The starting design is a nanobody that sits against the protein component of bacterial ribonuclease P, with all three of its CDR loops gathered around the target's C-terminal helix.

Target sequence: MSEDYQGFRRLRKSWEYKRVKLMGCKYSTPHFVLLVADNVVDMSRLGVTVSRRVGNAVERNKVKRIIREFFRLNREKILDPLDYSVIARRGSAQLLSSEINLELKSLFLKTAINK

Starting nanobody: DVQLVESGGGLVQAGGSLRVSCAASGRTDDIIAMGWFRQAPGKEREFVAAIVVIDGETYYADSVKGRFTISRDSAKNTVYLQMNSLKPEDTAVYYCAAIDYVVPRGYIVGLSYPYWGQGTQVTVSS

Backbone model:
């Protein structure tokens, strides 16, 4: 596996998540929130938050995996070295993966539309 | 593939109203937004309005705010543009567009629509 494939890191520490929440731009769909903030590390980072209100551990891990897979498959289109935080809301565990993908695409569309 | 078919264009007097429609067919389940663009003779195609499918959020060009309203009938996969208080400057071919892929942050949104209709002529006489 190529070392160059690792251009995408995770947010790890609670203060990193808090910074993105406080400083970032917020976009929403019915079951997800996307927060986007500048960073100083010059690489894209992803944090995923799925609270216990969304479901049991199996359900939450499924939602997390679908979100991470979406970012992995669309890495080429995520060119800006920014911090991304995705927060899943109640009801997201009951969605089909196609429905989750549709909402995630819509979140990125909202970041691009001029107001 | 997605097919977009516009209808409802025509000739209308300045100050009048007109509604254009766009019916989407084919692989419509993945559409995340639909919108309207227009092109006047000798000018570049310009954004008019868009609607986000999942929650109905709308966006308008400054030149049409307060006069035009975009709406969607999800049961028919049809988007409408209600055009009120029309001016001769609104004369153009109106194109429907749709988008179904991830739009990168920081790119020009107007070039991101992969699907287009053939257009419908709107002519506003003074």
């Amino acid at each position: 596996m190529s070392e160059d494939y690792q251009g995408f890191r995770r947010l790890r520490k609670s203060w990193e998540y808090k910074r993105v929440k406080l400083m970032g731009c917020k976009y929403s769909t019915p079951h997800f929130v996307l927060l986007v903030a500048d960073n100083v590390v010059d690489m894209s980072r992803l944090g995923v938050t799925v609270s216990r209100r969304v479901g049991n551990a199996v359900e939450r891990n499924k939602v997390k995996r679908i979100i991470r897979e979406f970012f992995r498959l669309n890495r080429e289109k995520i060119l800006d070295p920014l911090d991304y935080s995705v927060i899943a809301r109640r009801g997201s565990a009951q969605l089909l993966s196609s429905e989750i993908n549709l909402e995630l695409k819509s979140l990125f569309l909202k970041t691009a539309i001029n107001k | 593939d997605v097919q977009l078919v516009e209808s409802g264009g025509g000739l209308v007097q300045a100050g009048g109203s007109l509604r254009v429609s766009c019916a989407a067919s084919g692989r419509t389940d993945d559409i995340i937004a639909m919108g309207w663009f227009r092109q006047a003779p000798g000018k570049e195609r310009e954004f008019v309005a868009a609607i986000v499918v999942i929650d109905g959020e709308t966006y308008y060009a400054d030149s049409v705010k307060g006069r035009f309203t975009i709406s969607r009938d999800s049961a028919k996969n049809t988007v409408y543009l209600q055009m009120n208080s029309l001016k001769p400057e609104d004369t153009a071919v109106y194109y429907c567009a749709a988008i179904d892929y991830v739009v990168p942050r920081g790119y020009i949104v107007g070039l991101s629509y992969p699907y287009w209709g053939q257009g419908t002529q709107v002519t506003v006489s003074s």

Residues are numbered sequentially along each chain, not by an antibody scheme. In CDR1, Ile32 rests on target Leu102, Lys105 and Leu109. In CDR2, Asp55 and Glu57 form salt bridges with target Lys110 while Val52 lies against it; Ile54 meets target Pro30 and Glu103, and Tyr59 covers target Ile113. In CDR3, Val102 nestles among target Phe70, Asn74, Lys77 and Phe108, and Arg105 pairs with target Asp80. All structures and outcomes here come from computation, and none has been measured in an experiment.

The first mutant has valine in place of Ile54 and serine in place of Arg105, and it is predicted to bind more tightly. The shorter Val54 keeps target Glu103 and trades Pro30 for Thr29 and Leu102. Ser105 gives up the salt bridge but makes a backbone-to-backbone hydrogen bond with target Lys77, hydrogen-bonds to Tyr84, and lies against Tyr84 and Phe108. A small polar residue may let CDR3 settle closer, though neither replacement is tested alone. Both are carried forward as the running best.

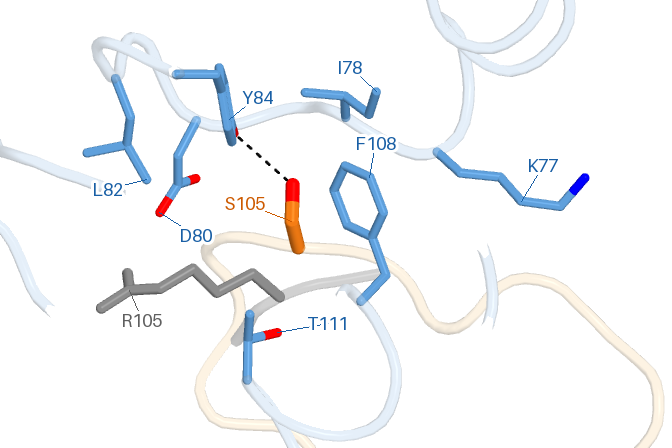
Serine in place of Arg105, with the old side chain gray, the new one orange, and target residues including Lys77, Asp80, Tyr84 and Phe108 blue. The close-ups each come from a single predicted structure, whose polar contacts are dashed; the text counts only contacts that most of the models share.

Phenylalanine in place of Asp29, in CDR1, leaves predicted binding about the same. Either side chain only grazes target Leu102, so the ring apparently finds little surface to bury. The running best keeps its aspartate.

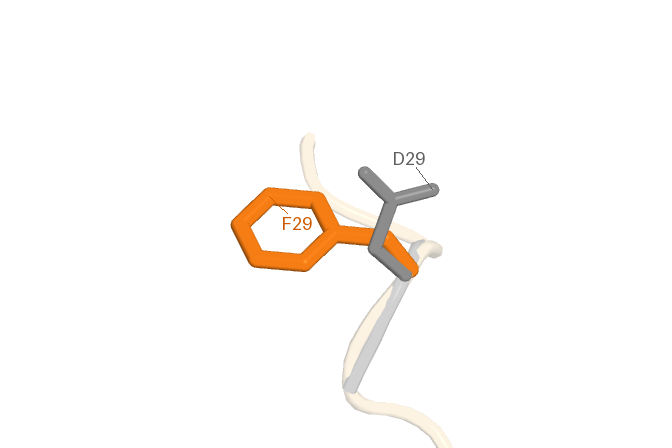
Phenylalanine in place of Asp29, with no target residue near enough to draw.

Phenylalanine in place of Ile32 is predicted to impair binding severely. The isoleucine fits against target Leu102, Lys105 and Leu109, whereas the mutant cannot be placed reliably on the target. Both side chains are hydrophobic, which suggests that the ring is the wrong size or shape for this face of the helix. Ile32 stays.

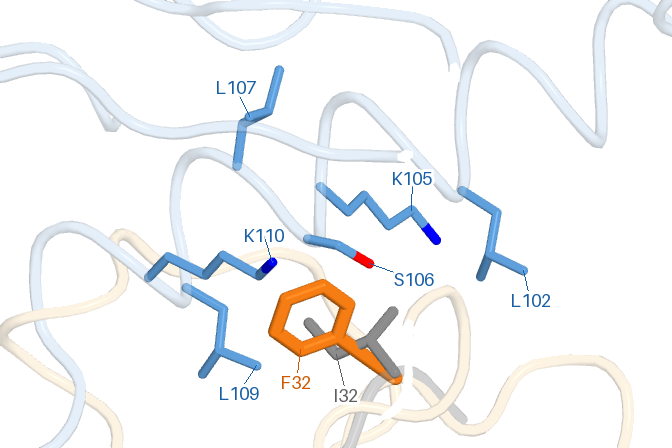
Phenylalanine in place of Ile32, laid onto the earlier pose beside target Leu102, Lys105, Ser106 and Leu109.

With leucine in place of Asp29, predicted binding is essentially unchanged. Leu29 remains at the fringe of target Leu102. Binder Ala33 and Ala50 pick up contacts with target Leu109 and Ile113, respectively, without evident benefit, and the replacement is not kept.

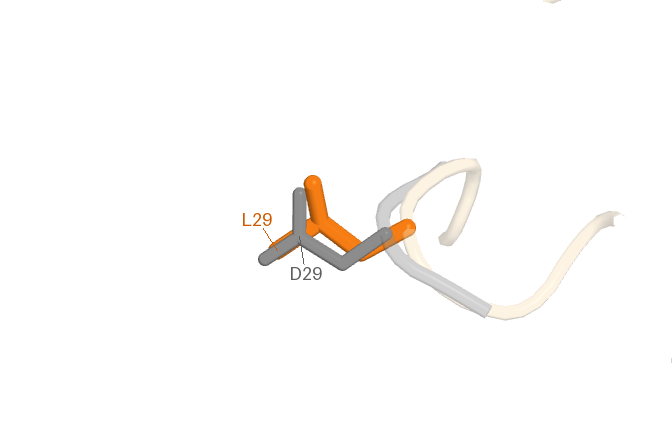
Leucine in place of Asp29, with no target residue within drawing range.

A mutant with tryptophan in place of Val52 and aspartate in place of Glu57 is predicted to bind far more weakly. Both original CDR2 residues hold target Lys110, one by packing and one by charge, and no dependable complex emerges once they change. The indole may crowd the helix, or the shorter acid may fall short of the lysine. Neither is retained.

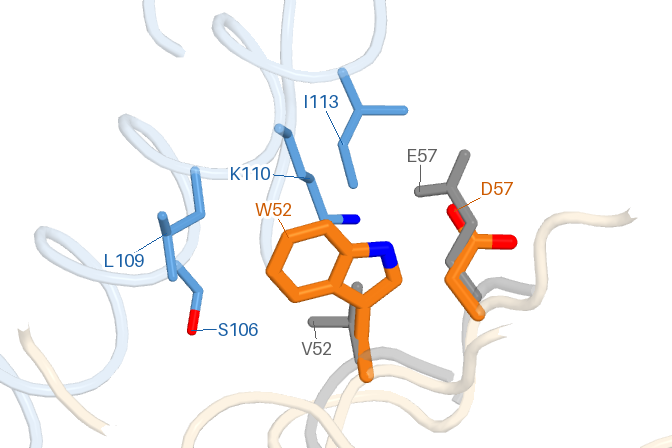
Tryptophan in place of Val52 and aspartate in place of Glu57, with target Ser106, Leu109, Lys110 and Ile113.

Tyrosine in place of Ile32, together with aspartate in place of Glu57, is predicted to impair binding greatly. The binding mode becomes uncertain, so the fate of the packing on target Leu109 and the salt bridge to Lys110 cannot be read. The result agrees with the phenylalanine mutant in suggesting that position 32 has no room for a ring, while the aspartate's share is unknown. The running best stands.

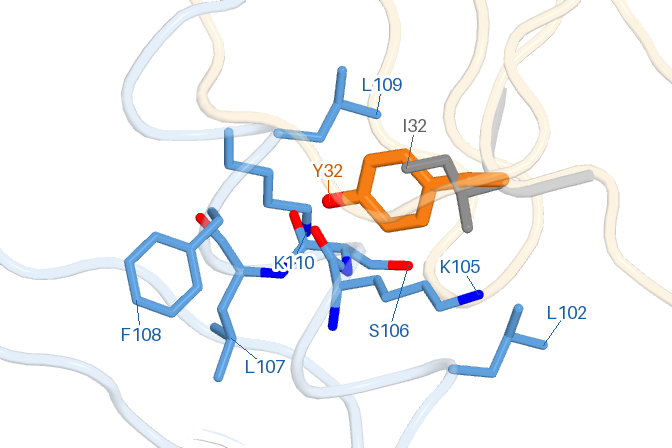
Tyrosine in place of Ile32, overlaid on the earlier pose near target Leu102, Lys105, Ser106 and Leu109.

With methionine in place of Asp55 and glutamate in place of Asp100, the nanobody is predicted to bind much more weakly. In the running best, Asp55 touches target Pro30 and pairs with Lys110, while Asp100 in CDR3 only brushes target Lys105. The mutant has no trustworthy placement and is dropped. Methionine cannot form the salt bridge, a plausible cost, but the longer acid at position 100 may also contribute.

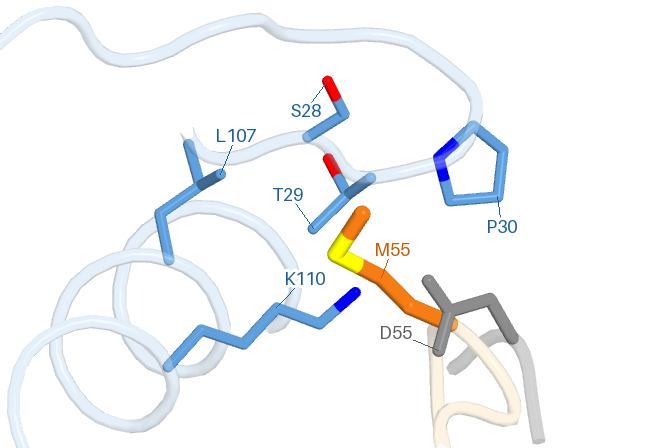
Methionine in place of Asp55, laid onto the earlier pose with target Thr29, Pro30 and Lys110.

Leucine in place of both Tyr59 and Gly106 is predicted to impair binding. Leu59 keeps the tyrosine's contact with target Ile113 but loses Asn114. In CDR3, Leu106 presses on target Asp80, which the glycine scarcely reaches, and neighbouring Ser105 loses its hydrogen bond and packing with target Tyr84. A greasy side chain is a poor partner for a carboxylate, and losing glycine's flexibility may strain the loop, although either replacement could be responsible. Both are set aside.

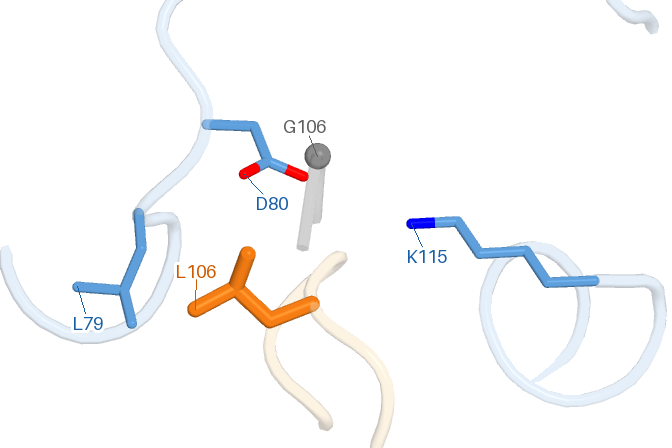
Leucine in place of Gly106, with the old binder laid onto the new pose near target Leu79, Asp80 and Lys115.

The mutant carrying tryptophan in place of Asp29 and methionine in place of Val54 is predicted to bind far more weakly. Val54 sits against target Thr29, Leu102 and Glu103, and the mutant yields no clear arrangement to compare. Since position 29 tolerates phenylalanine and leucine, the longer chain at 54 is the likelier cause, though tryptophan is not cleared. Neither is kept.

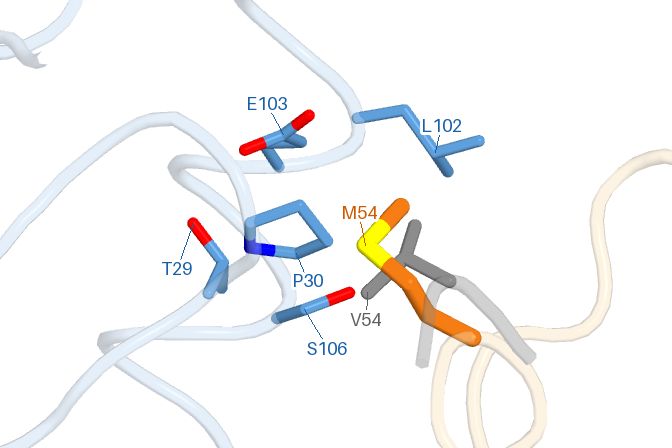
Methionine in place of Val54, among target Thr29, Pro30, Leu102, Glu103 and Ser106.

Leucine in place of Ala50 and tryptophan in place of Val54 are together predicted to impair binding sharply. Ala50 lies just at the edge of target Ile113, and Val54 sits where the target's Thr29 meets the helix. With both enlarged, the nanobody finds no convincing position, perhaps because the added bulk holds CDR2 off the surface. The running best is unchanged.

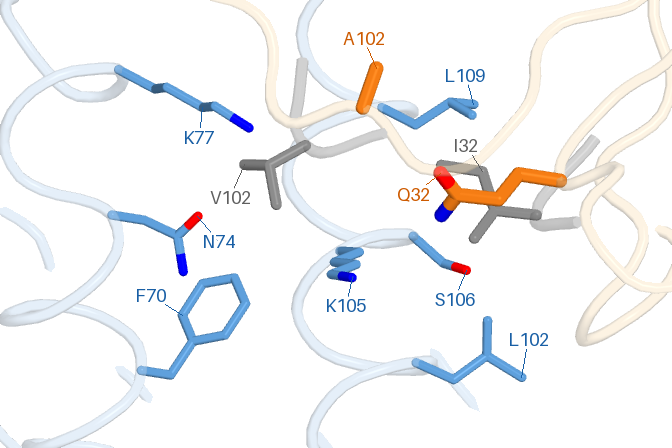
Glutamine in place of Ile32 and alanine in place of Val102, with target Phe70, Asn74, Lys77, Lys105 and Leu109.

Glutamine in place of Ile32 with alanine in place of Val102, a mutant made just before the Ala50 and Val54 pair and from the same running best, is predicted to bind more weakly. Gln32 keeps target Leu109 but loses Leu102 and Lys105. Ala102 loses the valine's hold on target Phe70, Asn74 and Lys77 and only skims Lys105. The nanobody shifts, and its Ser105 no longer hydrogen-bonds to target Tyr84. Both replacements remove nonpolar surface, which probably loosens the fit, and neither is carried forward.

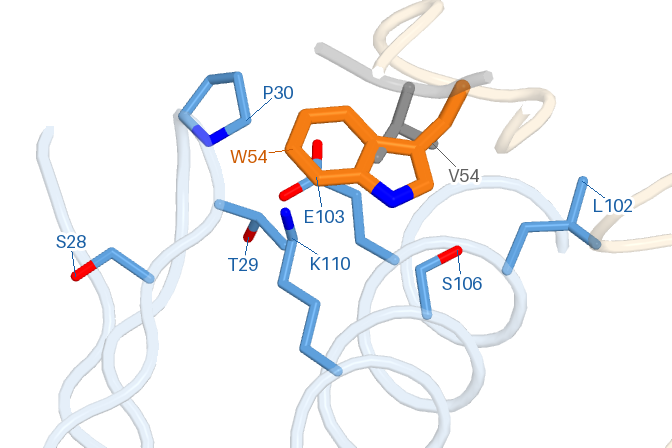
Tryptophan in place of Val54, from the Ala50 and Val54 pair, with target Thr29, Pro30, Leu102 and Glu103.

With tyrosine in place of Glu57 and glutamate in place of Asp100, the design is predicted to bind much more weakly. Tyr57 still lies against target Lys110 but has no charge to pair with it, and Glu100 finds no lasting partner. The nanobody moves, and its Val102 comes away from target Phe70, Asn74 and Lys77. The lost salt bridge and displaced CDR3 could both matter, and the mutant is discarded.

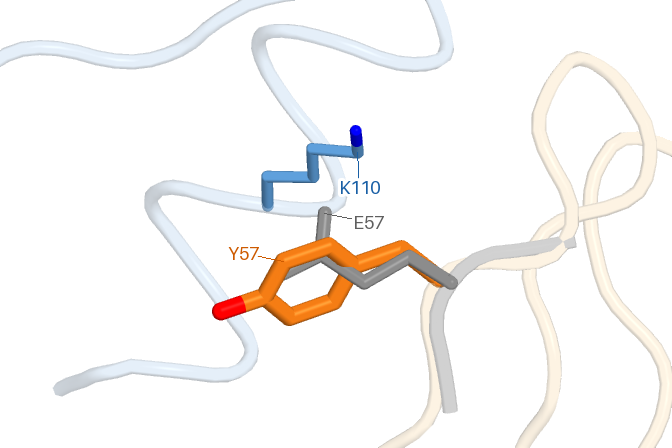
Tyrosine in place of Glu57, beside target Lys110.

Leucine in place of Val54 plus aspartate in place of Leu111 is predicted to impair binding heavily. Leu54 keeps target Thr29 and Glu103 and exchanges Leu102 for Pro30 and Ser106. In CDR3, Leu111 covers target Leu109, Ala112 and Ile113, whereas Asp111 makes no stable contact, as might be expected of a charge facing a hydrophobic patch. Binder Val52 also slips from target Lys110 to Leu109. The two effects cannot be separated, and both replacements are dropped.

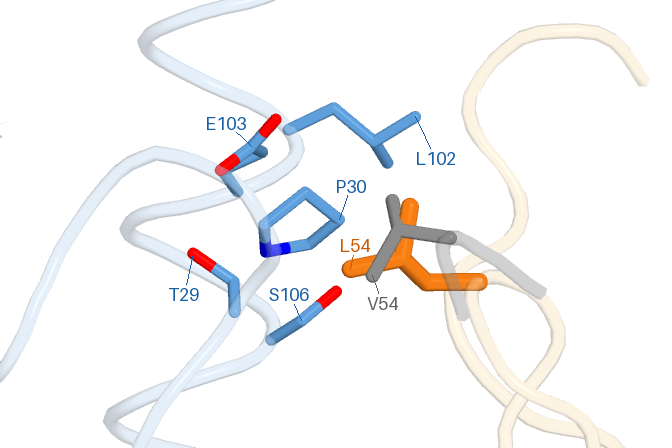
Leucine in place of Val54, with target Thr29, Pro30, Leu102, Glu103 and Ser106.

Serine in place of Ile108, in CDR3, is predicted to improve binding. Both residues hardly reach target Lys115, and elsewhere binder Pro104 takes over from Val102 in packing against target Lys77. These contacts do not explain the gain. Ser108 joins the running best.

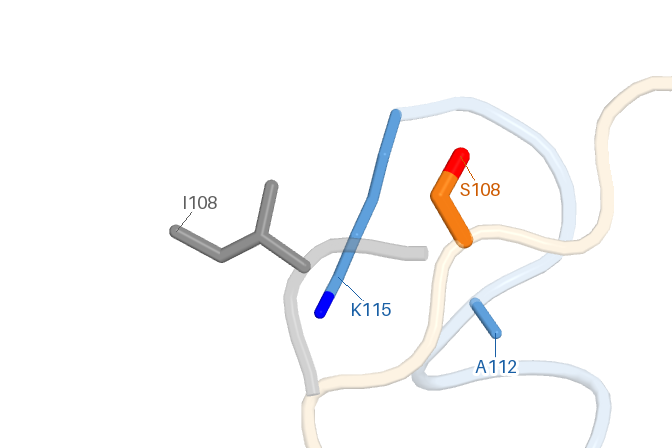
Serine in place of Ile108, with the old binder laid onto the new pose near target Ala112 and Lys115.

A mutant with phenylalanine in place of Asp29 and valine in place of Ile32 is predicted to bind more tightly. Phe29 stays marginal to target Leu102. Val32 keeps target Lys105 and Leu109 and swaps Leu102 for Ser106. In CDR3, Val102 regains target Lys77 and adds a backbone hydrogen bond to it, and Pro104 reaches target Leu79. Because Phe29 alone makes no difference in an earlier background, the valine probably accounts for the gain, perhaps by letting the helix sit closer. Both replacements enter the running best.

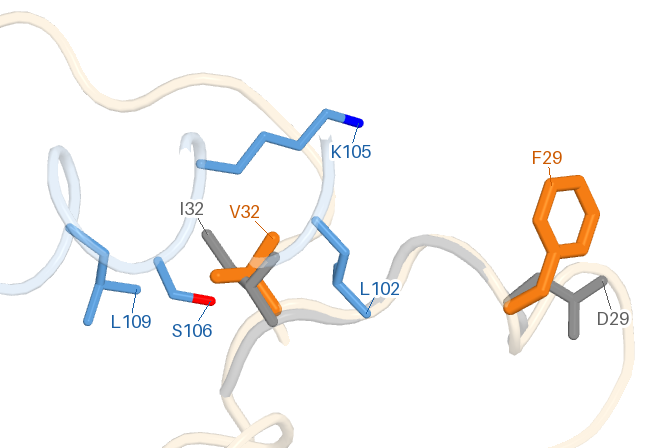
Valine in place of Ile32 and phenylalanine in place of Asp29, with target Leu102, Lys105, Ser106 and Leu109.

Threonine in place of Val102 and leucine in place of Ser105 are predicted to impair binding severely. Thr102 is barely within reach of target Lys77 and Lys105. Leu105 occupies the valine's former site among target Phe70, Asn74 and Phe108, keeping the backbone bond to Lys77 but losing the serine's bonds to Leu79 and Tyr84. Binder Val32 also leaves target Lys105 and Ser106. Swapping the polar and nonpolar positions appears to rearrange CDR3 at the expense of the wider interface, and the mutant is not kept.

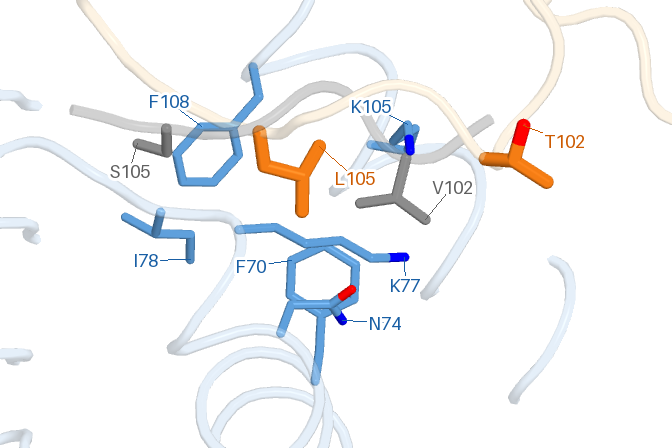
Leucine in place of Ser105 and threonine in place of Val102, with the old binder laid onto the new pose near target Phe70, Asn74, Lys77 and Phe108.

The best design overall carries Phe29, Val32, Val54, Ser105 and Ser108, and it is predicted to bind far more tightly than the starting nanobody.

Final nanobody: DVQLVESGGGLVQAGGSLRVSCAASGRTFDIVAMGWFRQAPGKEREFVAAIVVVDGETYYADSVKGRFTISRDSAKNTVYLQMNSLKPEDTAVYYCAAIDYVVPSGYSVGLSYPYWGQGTQVTVSS

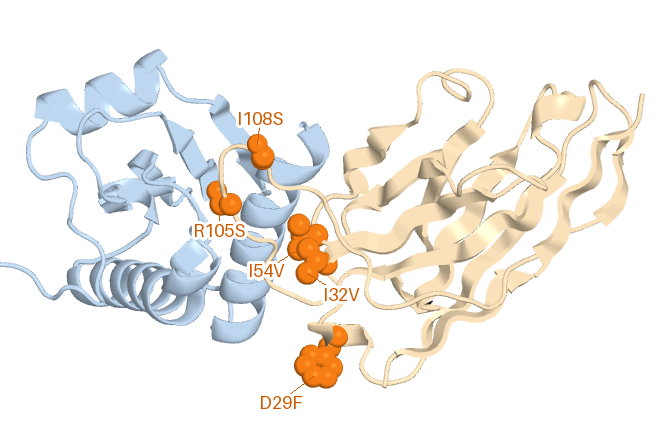
The whole final complex, with the target pale blue, the binder pale orange, and side chains that differ from the start as orange spheres.

Against this target, the predictions favor compact aliphatic side chains along the C-terminal helix: binder Val32 on target Lys105, Ser106 and Leu109, Val54 between target Thr29 and Leu102, and Leu111 over target Ala112 and Ile113. They favor keeping the acids Asp55 and Glu57, with Val52, around target Lys110. In CDR3 they favor a nonpolar Val102 by target Phe70 and Phe108, and a small polar Ser105 that bonds to target Tyr84 and the backbone of Lys77 and Leu79, followed by glycine. At the binder's rim, serine is preferred to isoleucine at 108, and position 29 accepts aspartate, leucine or phenylalanine.

The clearest thing to avoid is an aromatic ring at binder position 32. On the evidence of paired replacements only, the predictions also disfavor extra bulk at 50, 52 and 54, altered acids at 55, 57 and 100, a smaller or polar residue at 102, leucine at 59, 105 or 106, and a negative charge at 111.